Single substitutions in a nanobody modelled against a thioredoxin family protein from Actinoalloteichus

The target is a thioredoxin family protein from Actinoalloteichus, possibly one domain of a longer sequence, and the binder is a nanobody of 120 residues. Every structure and every outcome described here is computed; nobody has measured the affinity of any of these designs, so the rankings are predictions and real binding remains unknown. Residues are counted sequentially along each chain shown, not by an antibody numbering scheme.

Target sequence: MTGLPERVRELAARLLAEPEEDGRPATVALVQLSSTFCAPCRHTRVVLARLARSTPGLRHTELDLGSAPEVGERLRVSRTPTTLVLRADGTEAFRFAGVPKGEALAEALAPLLAPPPPAAGPT

Starting nanobody sequence: QVQLQESGGGLVQAGGSLRLSCAASGSIFSFNYMGWYRQAPGKEREFVAGIYSNGFAYYADSVKGRFTISRDNDTVYLQMNSLKPEDTAVYYCAALLFTAYYAPGHYRYWGQGTQVTVSS

In silico complex, binder last:
């Protein structure tokens, strides 16, 4: 319960509630914190949405801090976009500000998404 | 010209311990992620442990409880306890820069590898 604002935890829980097509659970939520007048927020949205569509177990959603200023204050977010990387148990693995390099972010996320197959390495 | 250099590998008996180190040089930015990977002969490279810039650590199931990753600035360590022959491999350090504040082009760095051999 403590640590993350309830609104963020509920948003992530809803985002991860529906399993993948093969019945496996979704395991990582990208909660993008945005503001209304934020050009890099749109770029980040495109990058993260594309990544989530191509990556099993990864989901993306956006929360406008203008409609939830208490979230920004409690998390001490001073810049948008800021993206929270949340696990299915509701804990924050890490966060980052700005527009990510999608390919590099995907590699950083891979260990959180599934146990590696016996012969697989990072990609 | 980021460079990663591993050290601390060697030969150890089963049940023993080793501590690997990986020192990064040439970067003016903190890496978003640093990790350890390993490759046994004839097998694909596999994830061992990773650590993010905020200190959050992640482990492969096969090493959980036996290995501990830690980080001091741009140096990452892997403490390996209760070693098994199955842990025999070349261990590689990796680092990633994935935010847009860094110069584009090169975002992934690998070390040269250090051999760990666990005898029965």
């Amino acid at each position: 319960m403590t640590g993350l604002p309830e609104r963020v935890r509920e948003l992530a829980a809803r985002l991860l509630a529906e399993p993948e097509e093969d019945g496996r659970p979704a395991t990582v939520a990208l909660v993008q914190l945005s503001s209304t007048f934020c050009a890099p927020c749109r770029h980040t949205r495109v990058v993260l949405a594309r990544l989530a569509r191509s990556t099993p177990g990864l989901r993306h959603t956006e929360l406008d801090l203008g409609s939830a200023p208490e979230v920004g204050e409690r998390l001490r977010v001073s810049r948008t976009p800021t993206t929270l990387v949340l696990r299915a148990d509701g804990t924050e693995a890490f966060r980052f500000a700005g527009v990510p390099k999608g390919e590099a972010l995907a590699e950083a996320l891979a260990p959180l998404l599934a146990p590696p197959p016996p012969a697989a390495g990072p990609t | 010209q980021v460079q990663l250099q591993e050290s601390g590998g060697g030969l150890v008996q089963a049940g023993g311990s080793l501590r690997l180190s990986c020192a990064a040089s040439g970067s003016i930015f903190s890496f978003n992620y640093m990790g350890w990977y390993r490759q046994a002969p004839g097998k694909e490279r596999e994830f061992v442990a990773g650590i993010y810039s905020n200190g959050f650590a992640y482990y492969a199931d096969s090493v959980k409880g036996r290995f501990t990753i830690s980080r001091d600035n741009d140096t990452v360590y892997l403490q390996m306890n209760s070693l098994k022959p199955e842990d025999t491999a070349v261990y590689y350090c990796a680092a990633l820069l994935f935010t847009a504040y860094y110069a584009p082009g090169h975002y992934r760095y690998w070390g040269q590898g250090t051999q760990v051999t666990v005898s029965s």

In the starting model, the nanobody sits on a largely nonpolar surface formed by target helix residues Ala104, Ala108, Pro111 and Leu112 and strand residues Ala93, Phe94 and Phe96, with Glu103 and Glu107 supplying negative charge. From CDR2, binder Tyr52 lies against target Phe94, Ala108 and Leu112, and its side chain hydrogen-bonds to the backbone of Ala108. Binder Asn54 contacts Phe94 and reaches the backbone of Ala93 in the same way, Phe56 covers Arg87 and Ala93, and Tyr58 rests on Pro111 and Leu112. From CDR3, binder Leu96 meets Glu107 and Ala108, while Phe98 is buried among Phe94, Phe96, Ala104, Leu105 and Ala108 and pairs backbone to backbone with Lys101. Binder Ala100 pairs similarly with Val99, and the backbone of Ala103 hydrogen-bonds to Lys101. Binder Tyr107 contacts Glu103, Ala104 and Glu107 and hydrogen-bonds to both glutamates, and Arg108 forms a salt bridge with Glu107. Framework residues Phe47 and Trp110 touch Pro111 and Pro122. Each round below changes one binder residue in the parent sequence, meaning the best-ranked design up to that point.

Round 1 tests Y58F in CDR2, and the variant is predicted to outperform the parent sequence. Tyr58 lies against target Pro111 and Leu112, and Phe58 keeps both contacts; elsewhere, binder Tyr101 gains a contact with target Val99. A likely reason is that the hydroxyl group adds little beside two nonpolar residues. The variant becomes the parent sequence.

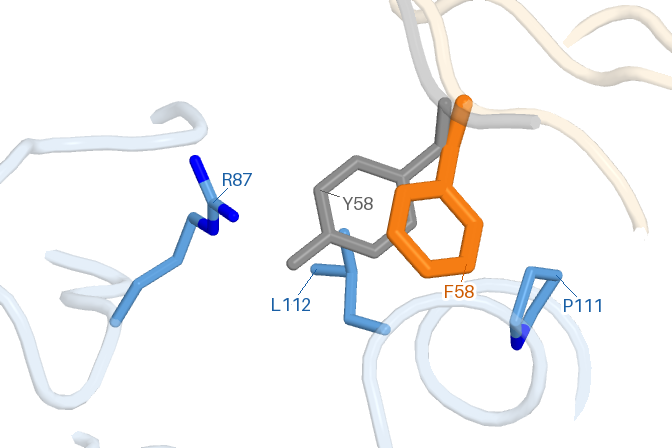
Close-up of Y58F with target residues Arg87, Pro111 and Leu112; the old side chain is gray, the new one orange and the target's residues blue. Only one of the repeated predictions is pictured each time, with dashes for its possible hydrogen bonds; the text follows the consensus of the predictions, so the two can differ.

Round 2 assesses L96I in CDR3, and its binding to the target is predicted to be stronger than that of the parent sequence. Leu96 touches target Glu107 and Ala108; Ile96 retains both and adds Ala104. Binder Tyr33, in CDR1, also gains a contact with Pro111. The branched isomer, equal in size and equally nonpolar, probably fits this stretch of helix a little more fully. L96I is carried forward together with Y58F.

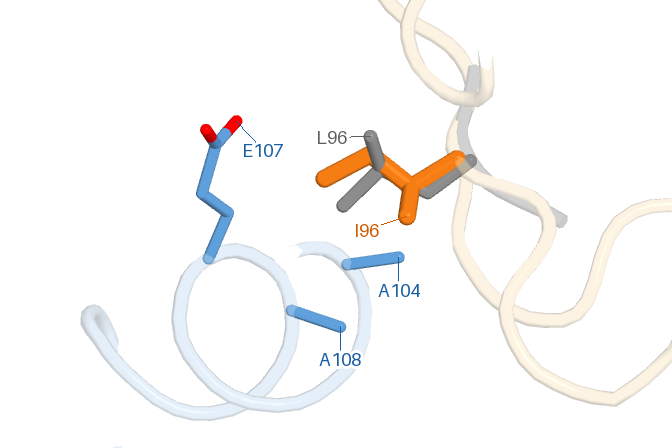
Close-up of L96I with target residues Ala104, Glu107 and Ala108.

Following Y101S in CDR3, the binder is predicted to bind the target about as strongly as before. In this third round, Tyr101 starts with a single contact, to target Val99, and the small, polar Ser101 makes no lasting one. The lost contact therefore seems to have been worth little. The parent sequence stays unchanged and keeps Tyr101.

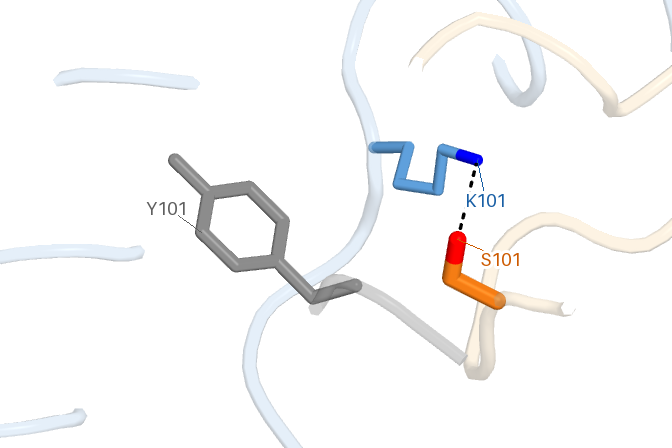
Close-up of Y101S with target residue Lys101, the old binder laid onto the new pose.

Round 4 takes Y107F, also in CDR3, and the model output is severely impaired binding to the target. Tyr107 lies against target Glu103, Ala104 and Glu107 and hydrogen-bonds to Glu107. Phe107 differs only by the missing hydroxyl, yet the modelled pose shifts and the residue no longer holds any steady contact with the target. Phenylalanine cannot make that side-chain hydrogen bond, which plausibly helps anchor the loop beside the acidic helix. The substitution is dropped.

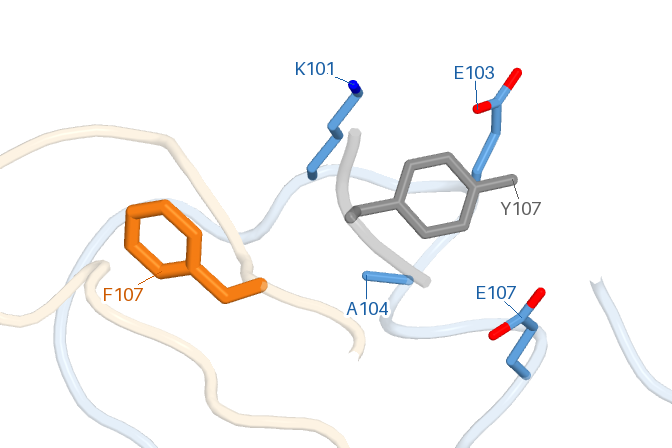
Close-up of Y107F with target residues Lys101, Glu103, Ala104 and Glu107.

Round 5 moves to CDR2 with F56M, which is predicted to underperform the parent sequence by a wide margin. Phe56 covers target Arg87 and Ala93. With Met56 the model gives no placement that can be trusted, so no replacement contacts can be read. Methionine is nonpolar but flexible and lacks the aromatic ring, which may be what this spot misses. Phe56 stays.

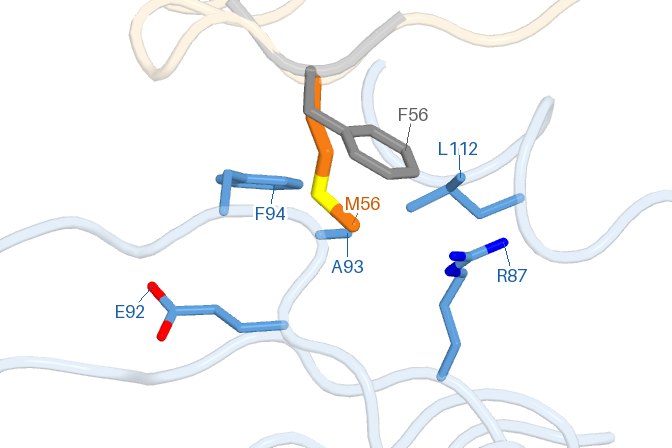
Close-up of F56M with target residues Arg87, Glu92, Ala93, Phe94 and Leu112, the variant laid onto the earlier design's pose.

Round 6 assesses F56V at the same position, and its binding is predicted to be far weaker than that of the parent sequence. The contacts at stake are again those of Phe56 with target Arg87 and Ala93, and the variant's pose is again too uncertain to interpret. Valine is nonpolar but much smaller and has no ring, so it probably leaves part of this surface uncovered. The parent sequence is kept.

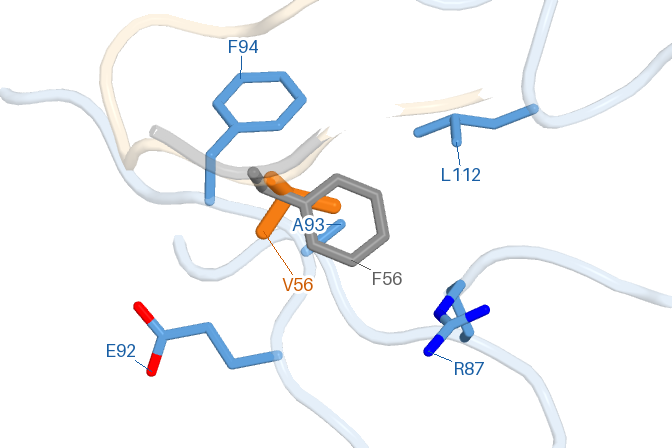
Close-up of F56V with target residues Arg87, Glu92, Ala93, Phe94 and Leu112, the variant laid onto the earlier design's pose.

Following Y33W in CDR1, the binder is predicted to bind the target much more weakly. In this seventh round, Tyr33 begins against target Ala108 and Pro111, and with Trp33 the model cannot settle the complex reliably. Tryptophan is aromatic too, but bulkier and without the tyrosine hydroxyl; its extra size may be hard to accommodate here. Tyr33 remains.

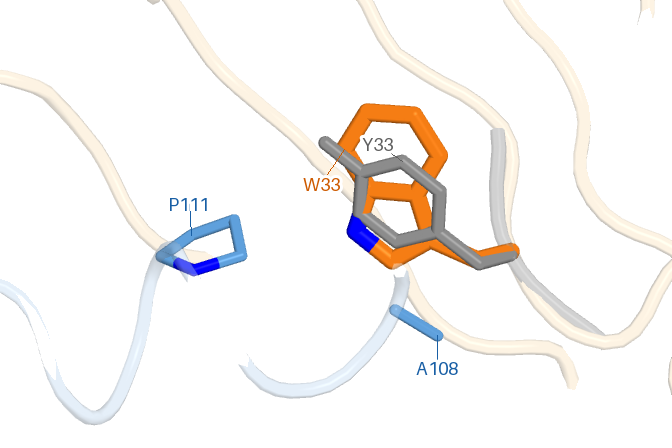
Close-up of Y33W with target residues Ala108 and Pro111, the variant laid onto the earlier design's pose.

Round 8 returns to CDR3 with Y101L, and the model output is strongly impaired binding to the target. Tyr101 touches target Val99, and Leu101 makes no steady contact. Ser101 lost the same contact at no clear predicted cost, so that loss does not explain the result, and the cause stays open. The parent sequence is unchanged.

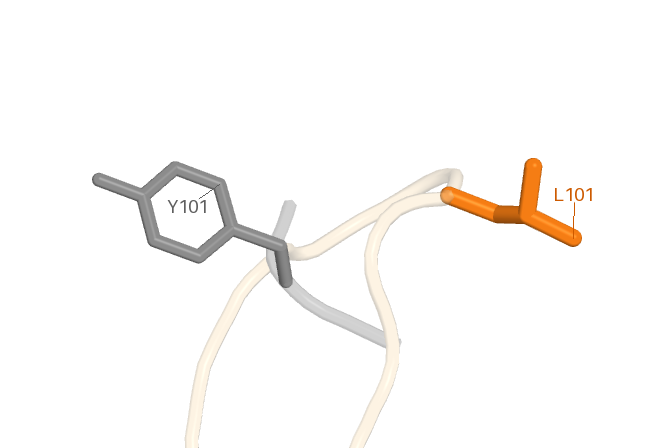
Close-up of Y101L, the old binder laid onto the new pose, with no target residue close enough to be drawn.

Round 9 tests F56Y, and the variant is predicted to fall far short of the parent sequence. Phe56 holds its place against target Arg87 and Ala93, whereas the model offers no dependable pose with Tyr56. Here the ring is kept and only a hydroxyl is added, so an aromatic side chain alone appears insufficient; the added polar group may be poorly tolerated. Phe56 is retained.

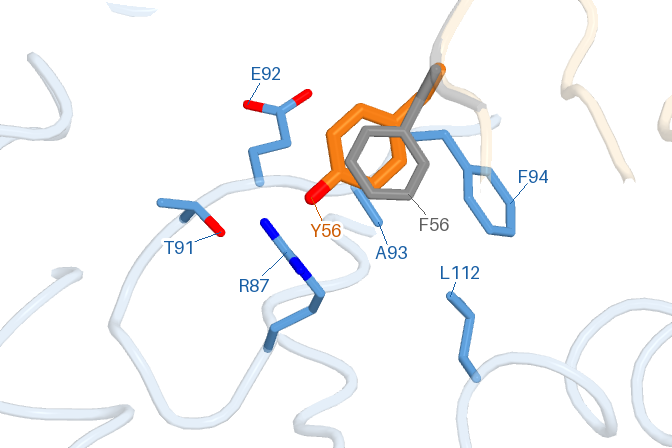
Close-up of F56Y with target residues Arg87, Thr91, Glu92, Ala93, Phe94 and Leu112, the variant laid onto the earlier design's pose.

Round 10 assesses Y52K in CDR2, and its binding to the target is predicted to be far weaker than that of the parent sequence. Tyr52 lies against target Phe94, Ala108 and Leu112 while its side chain hydrogen-bonds to the backbone of Ala108. No reliable pose emerges with Lys52. Lysine replaces an aromatic ring with a flexible, charged chain, a poor match for these nonpolar neighbors. The substitution is not carried forward.

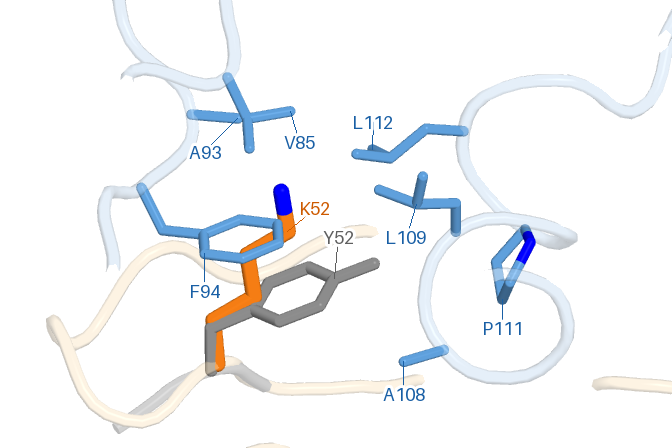
Close-up of Y52K with target residues Val85, Ala93, Phe94, Ala108, Leu109, Pro111 and Leu112, the variant laid onto the earlier design's pose.

Following Y52L, the binder is predicted to bind the target much more weakly. This eleventh round puts the same Tyr52 contacts with target Phe94, Ala108 and Leu112 at risk, and the variant's position is again unresolved. Leucine suits a nonpolar surface but has neither a ring nor a group able to hydrogen-bond to Ala108, a likely source of the loss. Tyr52 stays.

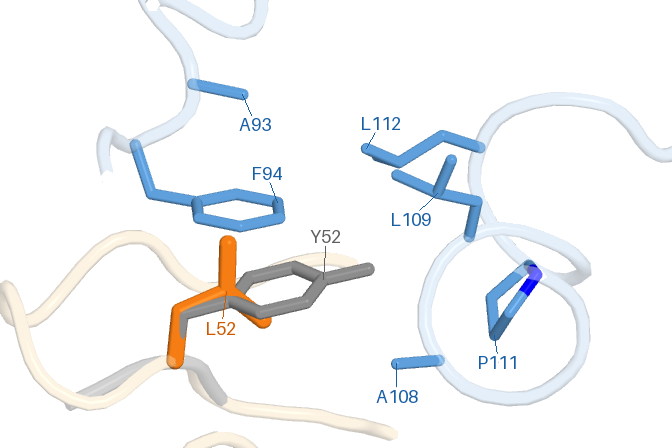
Close-up of Y52L with target residues Ala93, Phe94, Ala108, Leu109, Pro111 and Leu112, the variant laid onto the earlier design's pose.

Round 12 revisits position 58 with F58I, and the model output is improved binding to the target. Phe58 and Ile58 both rest on target Pro111 and Leu112, so the listed contacts do not separate them. A compact, branched nonpolar side chain may simply fit better there than a flat ring. F58I joins L96I in the new parent sequence.

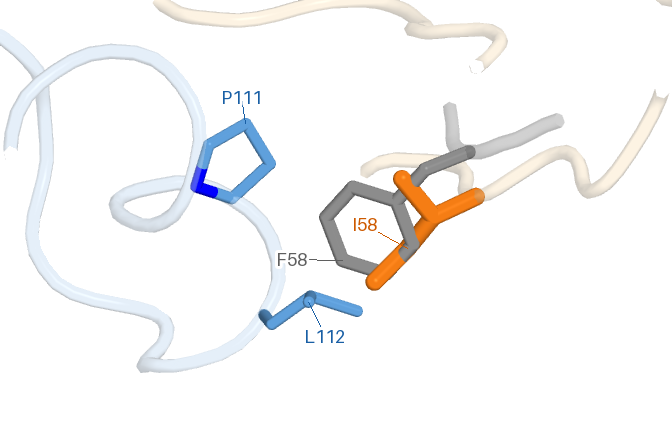
Close-up of F58I with target residues Pro111 and Leu112.

Round 13 tests Y52W, and the variant is predicted to underperform the parent sequence by a large margin. Tyr52 still contacts target Phe94, Ala108 and Leu112 and hydrogen-bonds to the Ala108 backbone; with Trp52 the modelled pose is not dependable. Tryptophan keeps aromatic character but is larger and lacks the hydroxyl, so a ring by itself does not seem to be enough. The parent sequence is kept.

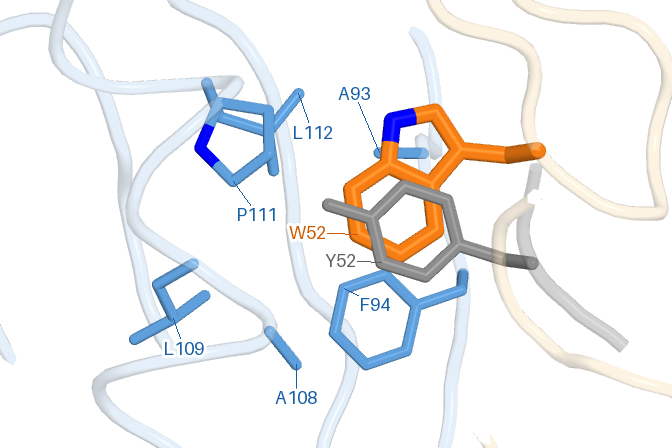
Close-up of Y52W with target residues Ala93, Phe94, Ala108, Leu109, Pro111 and Leu112.

Round 14 assesses R108Y in CDR3, and its binding is predicted to be far weaker than that of the parent sequence. Arg108 lies against target Glu107 and forms a salt bridge with it, while the Tyr108 variant yields no trustworthy pose. Tyrosine carries no positive charge to pair with the glutamate, which probably accounts for much of the drop. Arg108 remains.

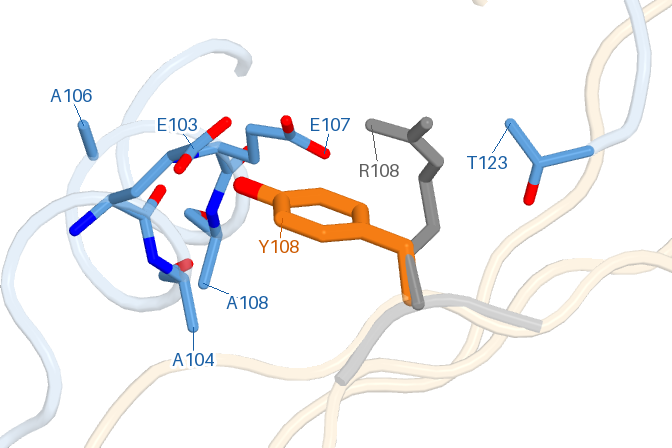
Close-up of R108Y with target residues Glu103, Ala104, Ala106, Glu107, Ala108 and Thr123, the variant laid onto the earlier design's pose.

Following Y52I, the binder is predicted to bind the target much more weakly. In this fifteenth round, the Tyr52 contacts with target Phe94, Ala108 and Leu112 and the hydrogen bond to Ala108 are once more at stake, and the model does not place the variant with confidence. Isoleucine, like leucine, is nonpolar but offers neither ring nor hydroxyl. The substitution is dropped.

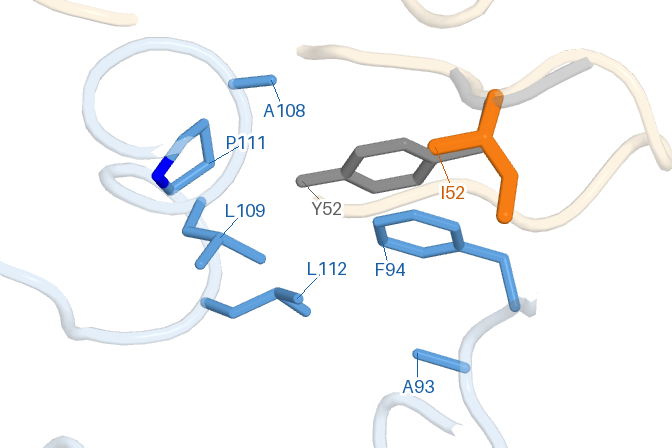
Close-up of Y52I with target residues Ala93, Phe94, Ala108, Leu109, Pro111 and Leu112, the variant laid onto the earlier design's pose.

Round 16 takes F56Q, and the model output is heavily impaired binding to the target. Phe56 covers target Arg87 and Ala93, and no reliable arrangement is found for Gln56. Glutamine is polar and has no ring, so it likely gives up the nonpolar cover that phenylalanine provides. The parent sequence stands.

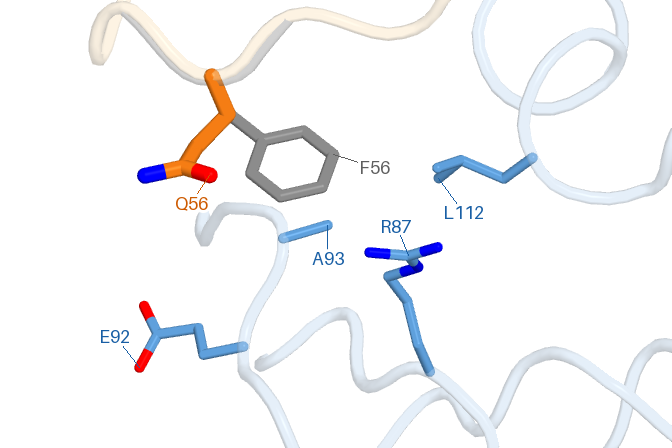
Close-up of F56Q with target residues Arg87, Glu92, Ala93 and Leu112, the variant laid onto the earlier design's pose.

The best design overall is the one reached in round 12, which differs from the starting nanobody by Y58I and L96I. It is predicted to bind far better than the start, and its modelled interface is confident.

Final nanobody sequence: QVQLQESGGGLVQAGGSLRLSCAASGSIFSFNYMGWYRQAPGKEREFVAGIYSNGFAIYADSVKGRFTISRDNDTVYLQMNSLKPEDTAVYYCAAILFTAYYAPGHYRYWGQGTQVTVSS

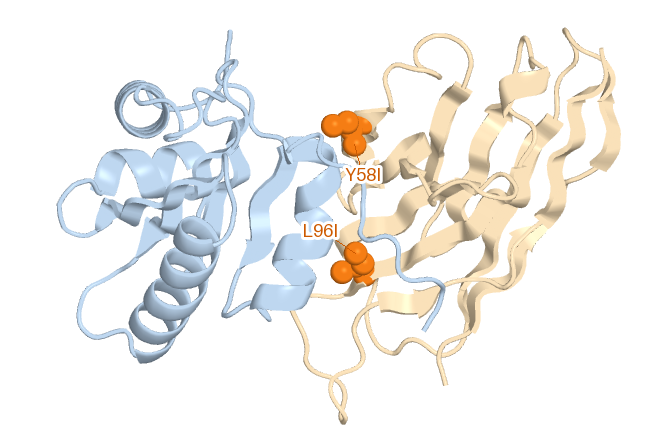
The whole final complex, with the target pale blue, the binder pale orange and the side chains that differ from the start shown as orange spheres.

For this target, the predictions favor a nonpolar binder surface with a few well-placed polar groups. Binder position 58, facing target Pro111 and Leu112, favors a purely nonpolar side chain: phenylalanine ranks above tyrosine, and isoleucine above phenylalanine. Position 96, along target Ala104, Glu107 and Ala108, favors isoleucine over leucine. Position 52 favors tyrosine, whose ring and hydroxyl serve together against Phe94, Ala108 and Leu112; lysine, leucine, isoleucine and tryptophan are all predicted to be far worse. Position 56, over Arg87 and Ala93, favors phenylalanine specifically, since methionine, valine, glutamine and even tyrosine fare badly. Near the acidic helix, the predictions favor keeping the Tyr107 hydroxyl and the positive charge of Arg108, both of which engage Glu107, though each rests on a single substitution. The same caution applies to keeping Tyr33 rather than tryptophan beside Ala108 and Pro111. Position 101 tolerates serine but not leucine, for reasons the contacts leave unclear. Binder Phe98 and Asn54 also make central contacts in the model, but they were never varied, so their importance is only inferred.